Side-chain changes in a nanobody against an Aip3p/Bud6 N-terminal domain protein

The target is an Aip3p/Bud6 N-terminal domain-containing protein from Agaricineae, and the sequence used may be one domain of it.

Target sequence: MTSYYPTPSYSAGPRYTNHGADSSSSFKTTGPYTSASRGDVSNAVRSLLTSTQKLQDALKLWSLEQTSEADVSDVYMQIGHQFNAVIDAFAYYQIELSDLHDVPTDLRVVLENCLGEDPSPDVVHRYTPDLHRVLFKLLRGLQNRQEEWRLAASQHASRVGVH

The site is a helical surface that mixes hydrophobic and polar side chains, and the binder is a 117-residue nanobody. Numbering is sequential along each chain.

Starting design: QVQLVESGGGLVQPGGSLRLSCAASRSLNYFDIMGWYRQAPGKERESVASHFSYGSPEYADSVKGRFTISRDNAKNTVYLQMNSLKPEDTAVYYCTTEDIVSGEISWGQGTQVTVSS

This is the structural model for those sequences.
Amino acid sequence: MTSYYPTPSYSAGPRYTNHGADSSSSFKTTGPYTSASRGDVSNAVRSLLTSTQKLQDALKLWSLEQTSEADVSDVYMQIGHQFNAVIDAFAYYQIELSDLHDVPTDLRVVLENCLGEDPSPDVVHRYTPDLHRVLFKLLRGLQNRQEEWRLAASQHASRVGVH
Amino acid sequence: QVQLVESGGGLVQPGGSLRLSCAASRSLNYFDIMGWYRQAPGKERESVASHFSYGSPEYADSVKGRFTISRDNAKNTVYLQMNSLKPEDTAVYYCTTEDIVSGEISWGQGTQVTVSS
Repeated sequence: MTSYYPTPSYSAGPRYTNHGADSSSSFKTTGPYTSASRGDVSNAVRSLLTSTQKLQDALKLWSLEQTSEADVSDVYMQIGHQFNAVIDAFAYYQIELSDLHDVPTDLRVVLENCLGEDPSPDVVHRYTPDLHRVLFKLLRGLQNRQEEWRLAASQHASRVGVH
Repeated sequence: QVQLVESGGGLVQPGGSLRLSCAASRSLNYFDIMGWYRQAPGKERESVASHFSYGSPEYADSVKGRFTISRDNAKNTVYLQMNSLKPEDTAVYYCTTEDIVSGEISWGQGTQVTVSS
């Protein structure tokens, strides 16, 4: 899955502490904002999709020679990290996104072909259909998981509430 | 729990135009799918137009070339420009937003469009 993606140098997943307390309140030591929240599908998806908009903005600026190829590549690398976070968030609910496995690679190919040409609005226009096809595949694949996630999230909420 | 309020419906002659607006009670997520549905008397509710962040808007075959969906994120507003209206376009039109993660659909209360001589 990740051999061609940049992997963030983020620390390991949510920080776990070895609390000695027996109370049910000890299960709340890993709040969402103190560590990466496993299973926070909504925030992971939102972050990824926001970066896809940033990518298109960066390509537009590149086409006008107002930003560099490296700036576009930096946004792509961020997308790779965020895609992995989305995979992990869904995996918390045992939901696989195997049909989307190629999205980061397909995106990279489009970007490499586009950035391999001299910057111009015409170049970006020619590659935009391919770019949007990949991004739309991503959007549809996430949409197709809505029912699975709603069911799984409801079941996890019931299990977590049992102490 | 976004509230959607449609406006711009009314009575118009065949060949006329109307522009429907849909105001949201709070900022809409850029990625959520915006849409217009309609329900004619005695018929099931049907999708008319959908706005996607990366795809071209999608339209029912019966309205292609005549209707245009657009979105103004700064105003939290979605529009449906309806041109070359026909009597078969007579329906209650509903604005929708679908959360991309949960699939929850928010519906407006609807606005009546009547196309008749």

All structures here are computed, and every statement about binding comes from a prediction rather than a measurement.

At the start, the binder's CDR1 loop lies against target Leu49, Thr50, Gln53 and Gln143. CDR2 covers target Gln56, His132, Leu135 and Phe136, and its Glu58 forms a salt bridge with target Arg140. CDR3 meets target Ser42, Val45, Leu139, Gln143 and Trp149, with hydrogen bonds to Gln146 and Arg150. Each trial changes the current lead, meaning the best design so far.

Trial 1 makes N29G in CDR1, where Asn29 has no consistent contact with the target. This binder is predicted to bind far more weakly than the starting design, which stays the lead. The variant cannot be placed reliably on the target. Lost side-chain contacts do not explain this, but glycine may make the loop too flexible to hold its shape.

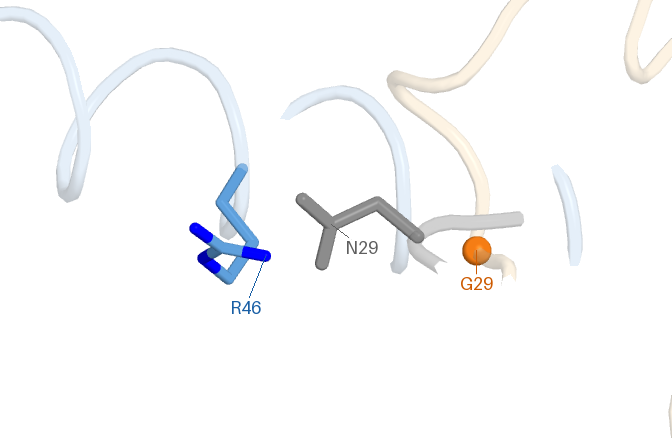
N29G laid onto the earlier pose near target Arg46, with the old side chain gray, the new residue orange and the target blue. Dashes in these pictures mark polar contacts in a single prediction; the description keeps to bonds found in a majority of the models.

Trial 2 makes E98L in CDR3, replacing a glutamate that hydrogen-bonds to target Gln146. The change produces weaker predicted binding and is dropped. Leu98 rests against target Gln143 and Gln146, but its side chain cannot hydrogen-bond. Although contacts appear elsewhere, binder Asp99 loses its backbone bond to Gln146, and binder Val101 leaves target Val45 and Trp149. The glutamate probably helps keep CDR3 in register.

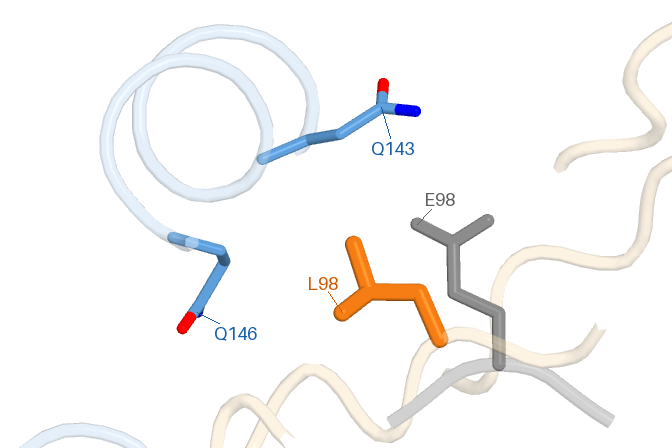
E98L with target Gln143 and Gln146.

Trial 3 makes N29H, again replacing the asparagine that lacks a steady partner. Modelled binding moves upward relative to the current lead, and N29H is carried forward. His29 only grazes target Gln53. So light a contact hardly explains the gain, and the ring may also help shape CDR1.

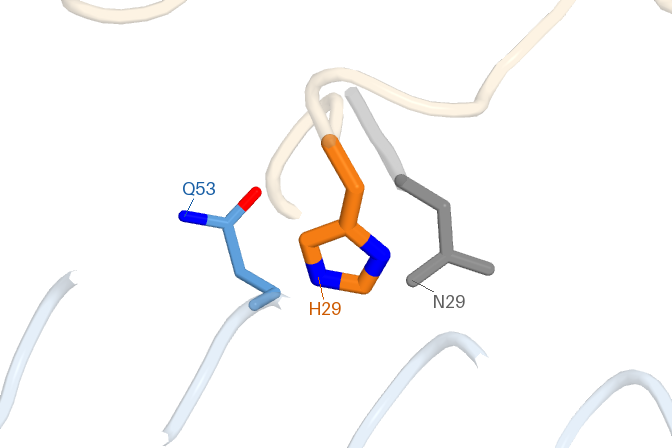
N29H beside target Gln53, with the old binder laid onto the new pose.

Trial 4 makes S53R in CDR2, where Ser53 brushes target Phe136. The binder carrying it falls far short of the current lead in predicted binding, so serine stays. Arg53 finds no lasting partner on the target. A long, charged side chain probably fits poorly beside this hydrophobic patch.

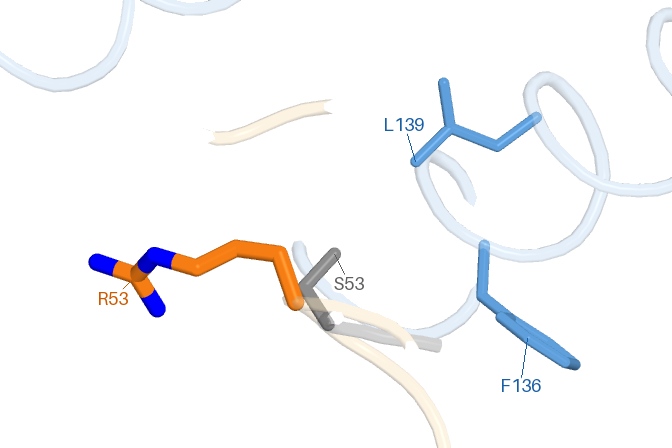
S53R with target Phe136 and Leu139.

Trial 5 makes I100A in CDR3. Ile100 sits against target Leu139 and Gln143 and has a backbone hydrogen bond with Gln146. The variant is expected to bind much more weakly than the current lead and is set aside. No dependable bound arrangement emerges. Alanine removes most of the hydrophobic bulk, which may also be what positions the backbone for its bond.

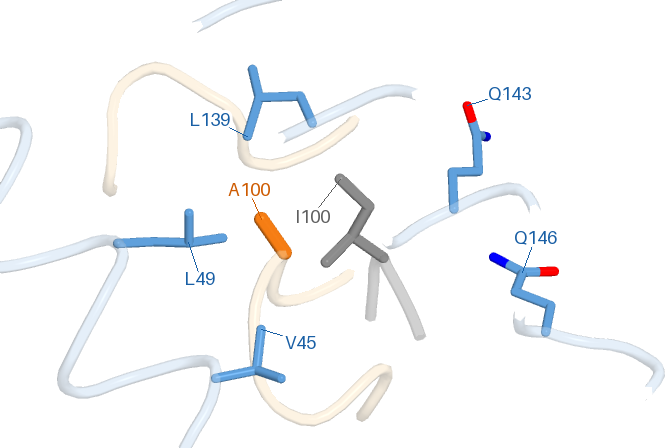
I100A laid onto the earlier pose, among target Val45, Leu49, Leu139, Gln143 and Gln146.

Trial 6 makes S102G in CDR3, where the current lead's serine lightly touches target Gln146 and Trp149. The result is far weaker computed binding, and serine is kept. Gly102 skims target Arg38, Ser42 and Trp149, and binder Gly103 gains a backbone bond to target Arg150. Over in CDR1, Tyr30 loses its contacts with target Thr52, Gln53 and Leu135. Consecutive glycines may loosen CDR3 and let the whole binder shift.

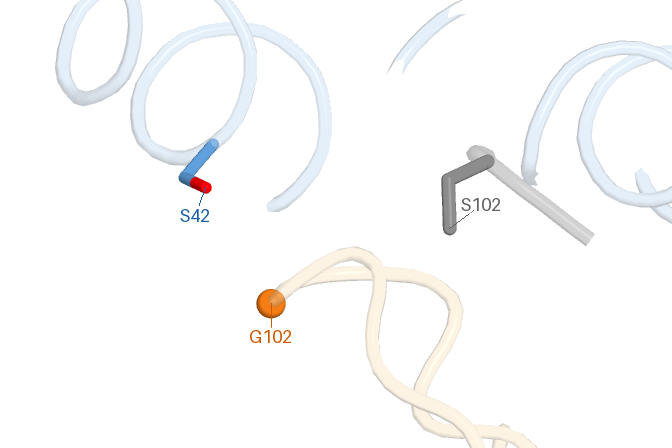
S102G near target Ser42, with the old binder laid onto the new pose.

Trial 7 makes I100H, replacing the isoleucine that lies against target Leu139 and Gln143. Predicted binding moves sharply downward from the current lead, and the change is dropped. The model settles on no convincing placement. A flat, polar ring is probably a poor substitute for a branched hydrocarbon next to target Leu139.

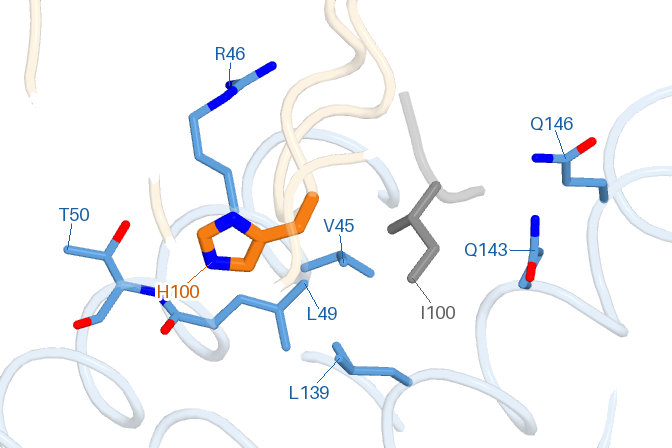
I100H laid onto the earlier pose, with target residues including Val45, Leu49, Leu139 and Gln143.

Trial 8 makes I33H in CDR1, where Ile33 now makes only glancing contact with target Gln143. This binder is predicted to underperform the current lead by a wide margin, so isoleucine stays. Its position on the target is uncertain. The small original contact does not account for the loss, and Ile33 may instead support the binder's own loops.

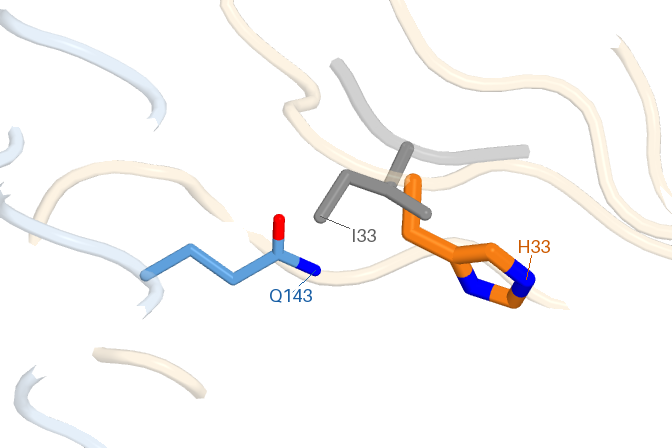
I33H laid onto the earlier pose, beside target Gln143.

Trial 9 makes F52L in CDR2. Phe52 lies against target Phe136 and Arg140 in the starting design, but in the current lead it merely brushes Gln143. The variant is predicted to bind more strongly and becomes the lead, now N29H/F52L. Leu52 nestles against target Phe136, Leu139 and Arg140, while binder Val101 loses contact with target Val41. The smaller, more flexible hydrophobic side chain seems to fit this patch more easily than a rigid ring.

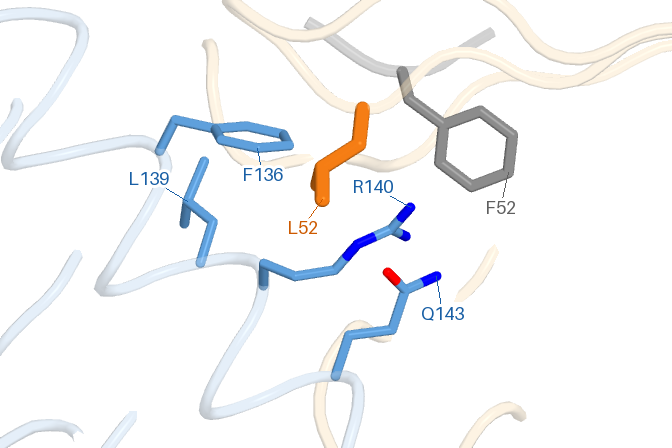
F52L with target Phe136, Leu139, Arg140 and Gln143.

Trial 10 makes F31L in CDR1, removing a ring that rests on target Leu49 and Thr50. The change yields tighter modelled binding, and the current lead becomes N29H/F31L/F52L. Leu31 itself keeps no regular target contact, and binder Tyr30 lets go of target Thr52 and Gln53. In exchange, binder Asp32 and Tyr54 reach target Leu139, and Tyr54 gains a hydrogen bond to Gln53. The benefit appears indirect, with less bulk at position 31 perhaps letting CDR1 and CDR2 settle differently.

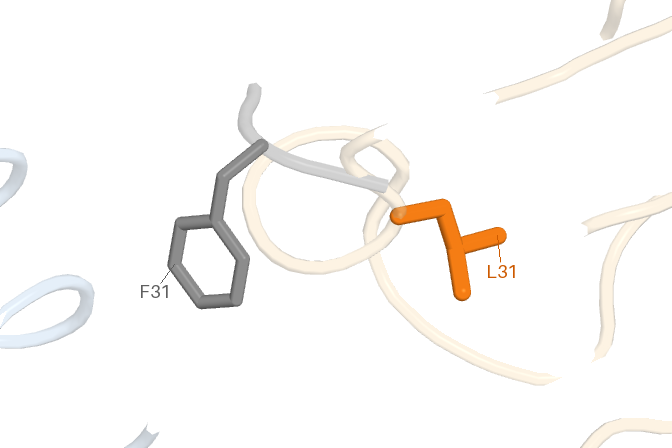
F31L, with the old binder laid onto the new pose and no target residue near enough to draw.

Trial 11 makes S102W. In the current lead, Ser102 lies against target Trp149 and has a backbone hydrogen bond with Arg150. Computed binding drops steeply, and the lead is unchanged. The variant has no trustworthy pose. Tryptophan is probably too large for this spot, which, taken with the glycine result, suggests a need for a small residue that still restrains the backbone.

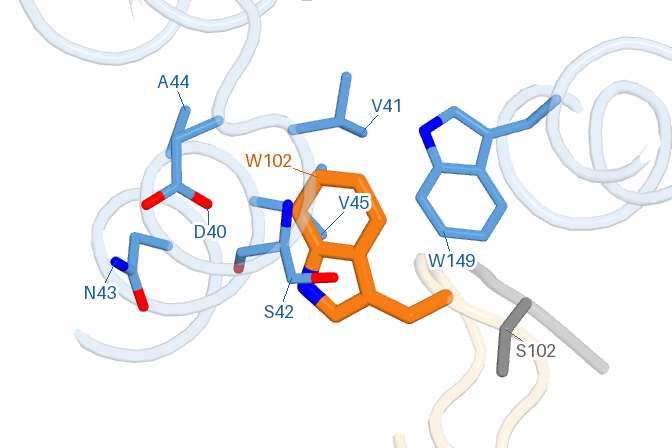
S102W laid onto the earlier pose, with target Asp40 through Val45 and Trp149.

Trial 12 makes I100L, where Ile100 now contacts target Gln143 and keeps its backbone bond with Gln146. The leucine variant trails the current lead badly in predicted binding and is not kept. Leu100 preserves both contacts, but binder Asp32 loses target Leu139, and binder Tyr54 loses its bond to target Gln53. Since the two side chains are the same size, the position of the branch may matter to how the binder sits.

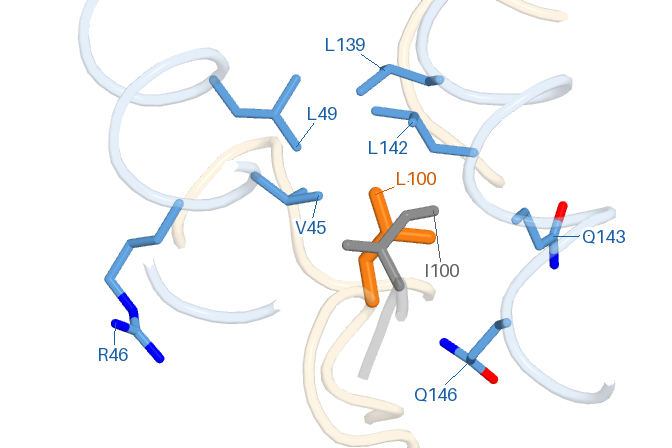
I100L with target residues including Val45, Leu49, Leu139, Leu142, Gln143 and Gln146.

Trial 13 makes V101L in CDR3, where valine tucks against target Val41, Val45 and Trp149. This binder is predicted to bind far more weakly than the current lead, so valine stays. Leu101 meets target Ser42 and Val45 but no longer packs against Val41 or Trp149. Binder Tyr30, Leu31 and Ile100 gain contacts, while His29, Asp32 and Tyr54 lose some. The longer side chain likely overfills its niche and displaces the other loops.

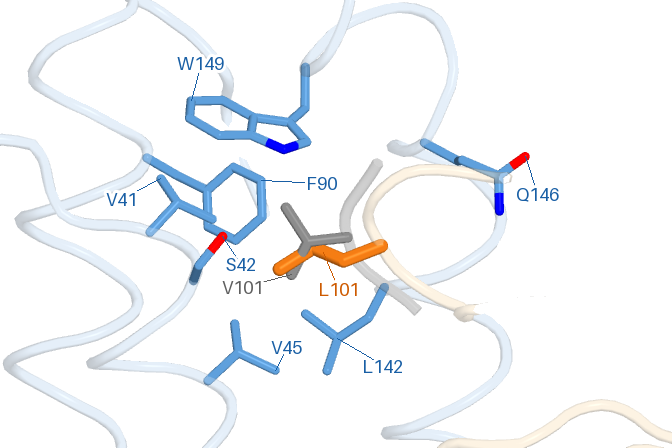
V101L with target residues including Val41, Ser42, Val45 and Trp149.

Trial 14 makes G55Y in CDR2, where Gly55 just reaches target Phe136. The change gives much weaker predicted binding than the current lead and is discarded. Tyr55 nevertheless lies against target Leu49, Leu135, Phe136 and Leu139 and hydrogen-bonds to Thr52, and binder Ile100 regains Leu139. Meanwhile binder His29, Asp32 and Leu52 lose target Gln53, Leu139 and Arg140, respectively. The ring may wedge the existing interface apart, or the turn may need a backbone shape that suits glycine.

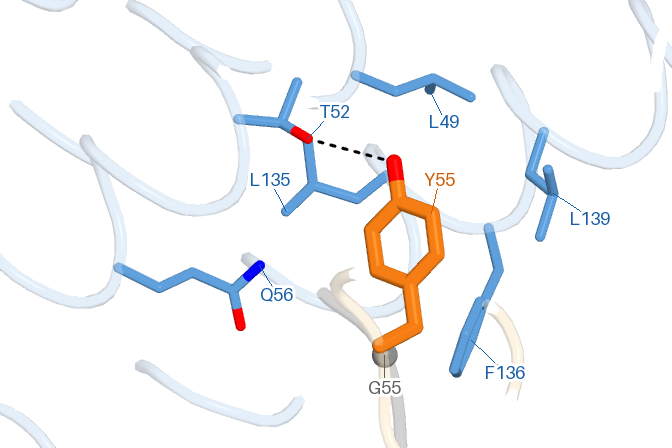
G55Y with target Leu49, Thr52, Gln56, Leu135, Phe136 and Leu139, the old binder laid onto the new pose.

Trial 15 makes L52K, replacing the leucine that sits against target Phe136, Leu139 and Arg140. Modelled binding falls far below that of the current lead, and leucine is retained. No reliable complex is predicted. Lysine would bring a positive charge onto a hydrophobic patch and close to target Arg140, both of which are likely to be costly.

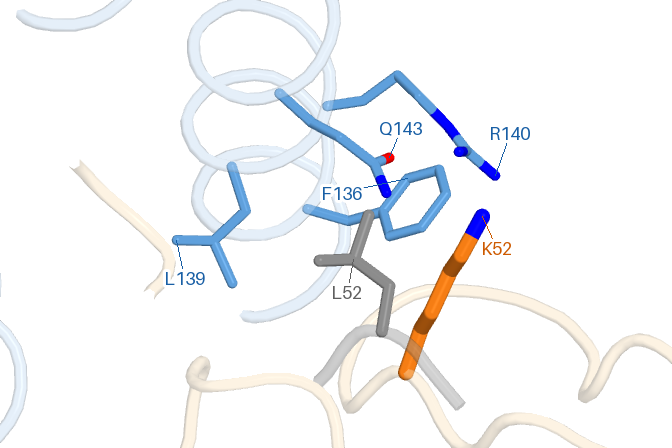
L52K laid onto the earlier pose, with target Phe136, Leu139, Arg140 and Gln143.

The best design overall is N29H/F31L/F52L. It is predicted to bind far better than the starting design, and its interface is modelled with confidence.

Final design: QVQLVESGGGLVQPGGSLRLSCAASRSLHYLDIMGWYRQAPGKERESVASHLSYGSPEYADSVKGRFTISRDNAKNTVYLQMNSLKPEDTAVYYCTTEDIVSGEISWGQGTQVTVSS

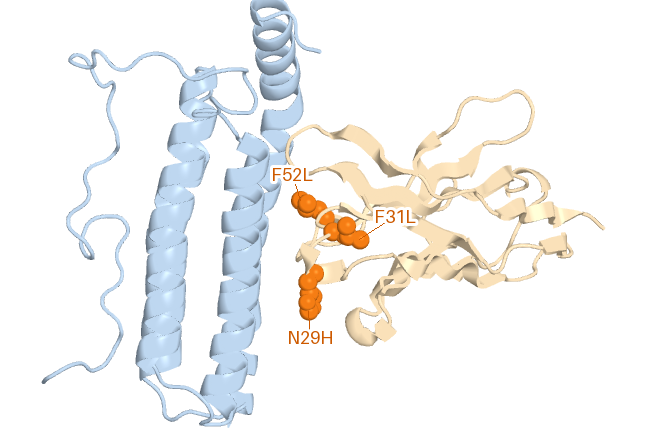
The whole final complex, with the target pale blue, the binder pale orange and the side chains that differ from the start as orange spheres.

Against this target, the predictions favor a closely fitted CDR3. Binder Glu98 and the backbone at Asp99 and Ile100 hydrogen-bond to target Gln146, Val101 fits against target Val41, Val45 and Trp149, and Ser102 meets target Trp149 and Arg150. The preferred side chains are a hydrogen-bonding one at 98, beta-branched hydrophobic ones at 100 and 101, where even leucine fares much worse, and a small one at 102.

In CDR2, the predictions favor a medium-sized aliphatic residue at 52, facing target Phe136, Leu139 and Arg140. Binder Tyr54 spans target His132, Leu135, Phe136 and Leu139 while bonding to Gln53 and Gln56, and binder Glu58 pairs with target Arg140, though neither position is varied here. In CDR1, they favor histidine at 29, leucine at 31 and isoleucine at 33, perhaps more for loop shape than for direct contact. They argue against glycine at binder positions 29 and 102, positive charge at 52 and 53, histidine at 33 and 100, alanine at 100, and large aromatics at 55 and 102, even where a ring adds contacts of its own.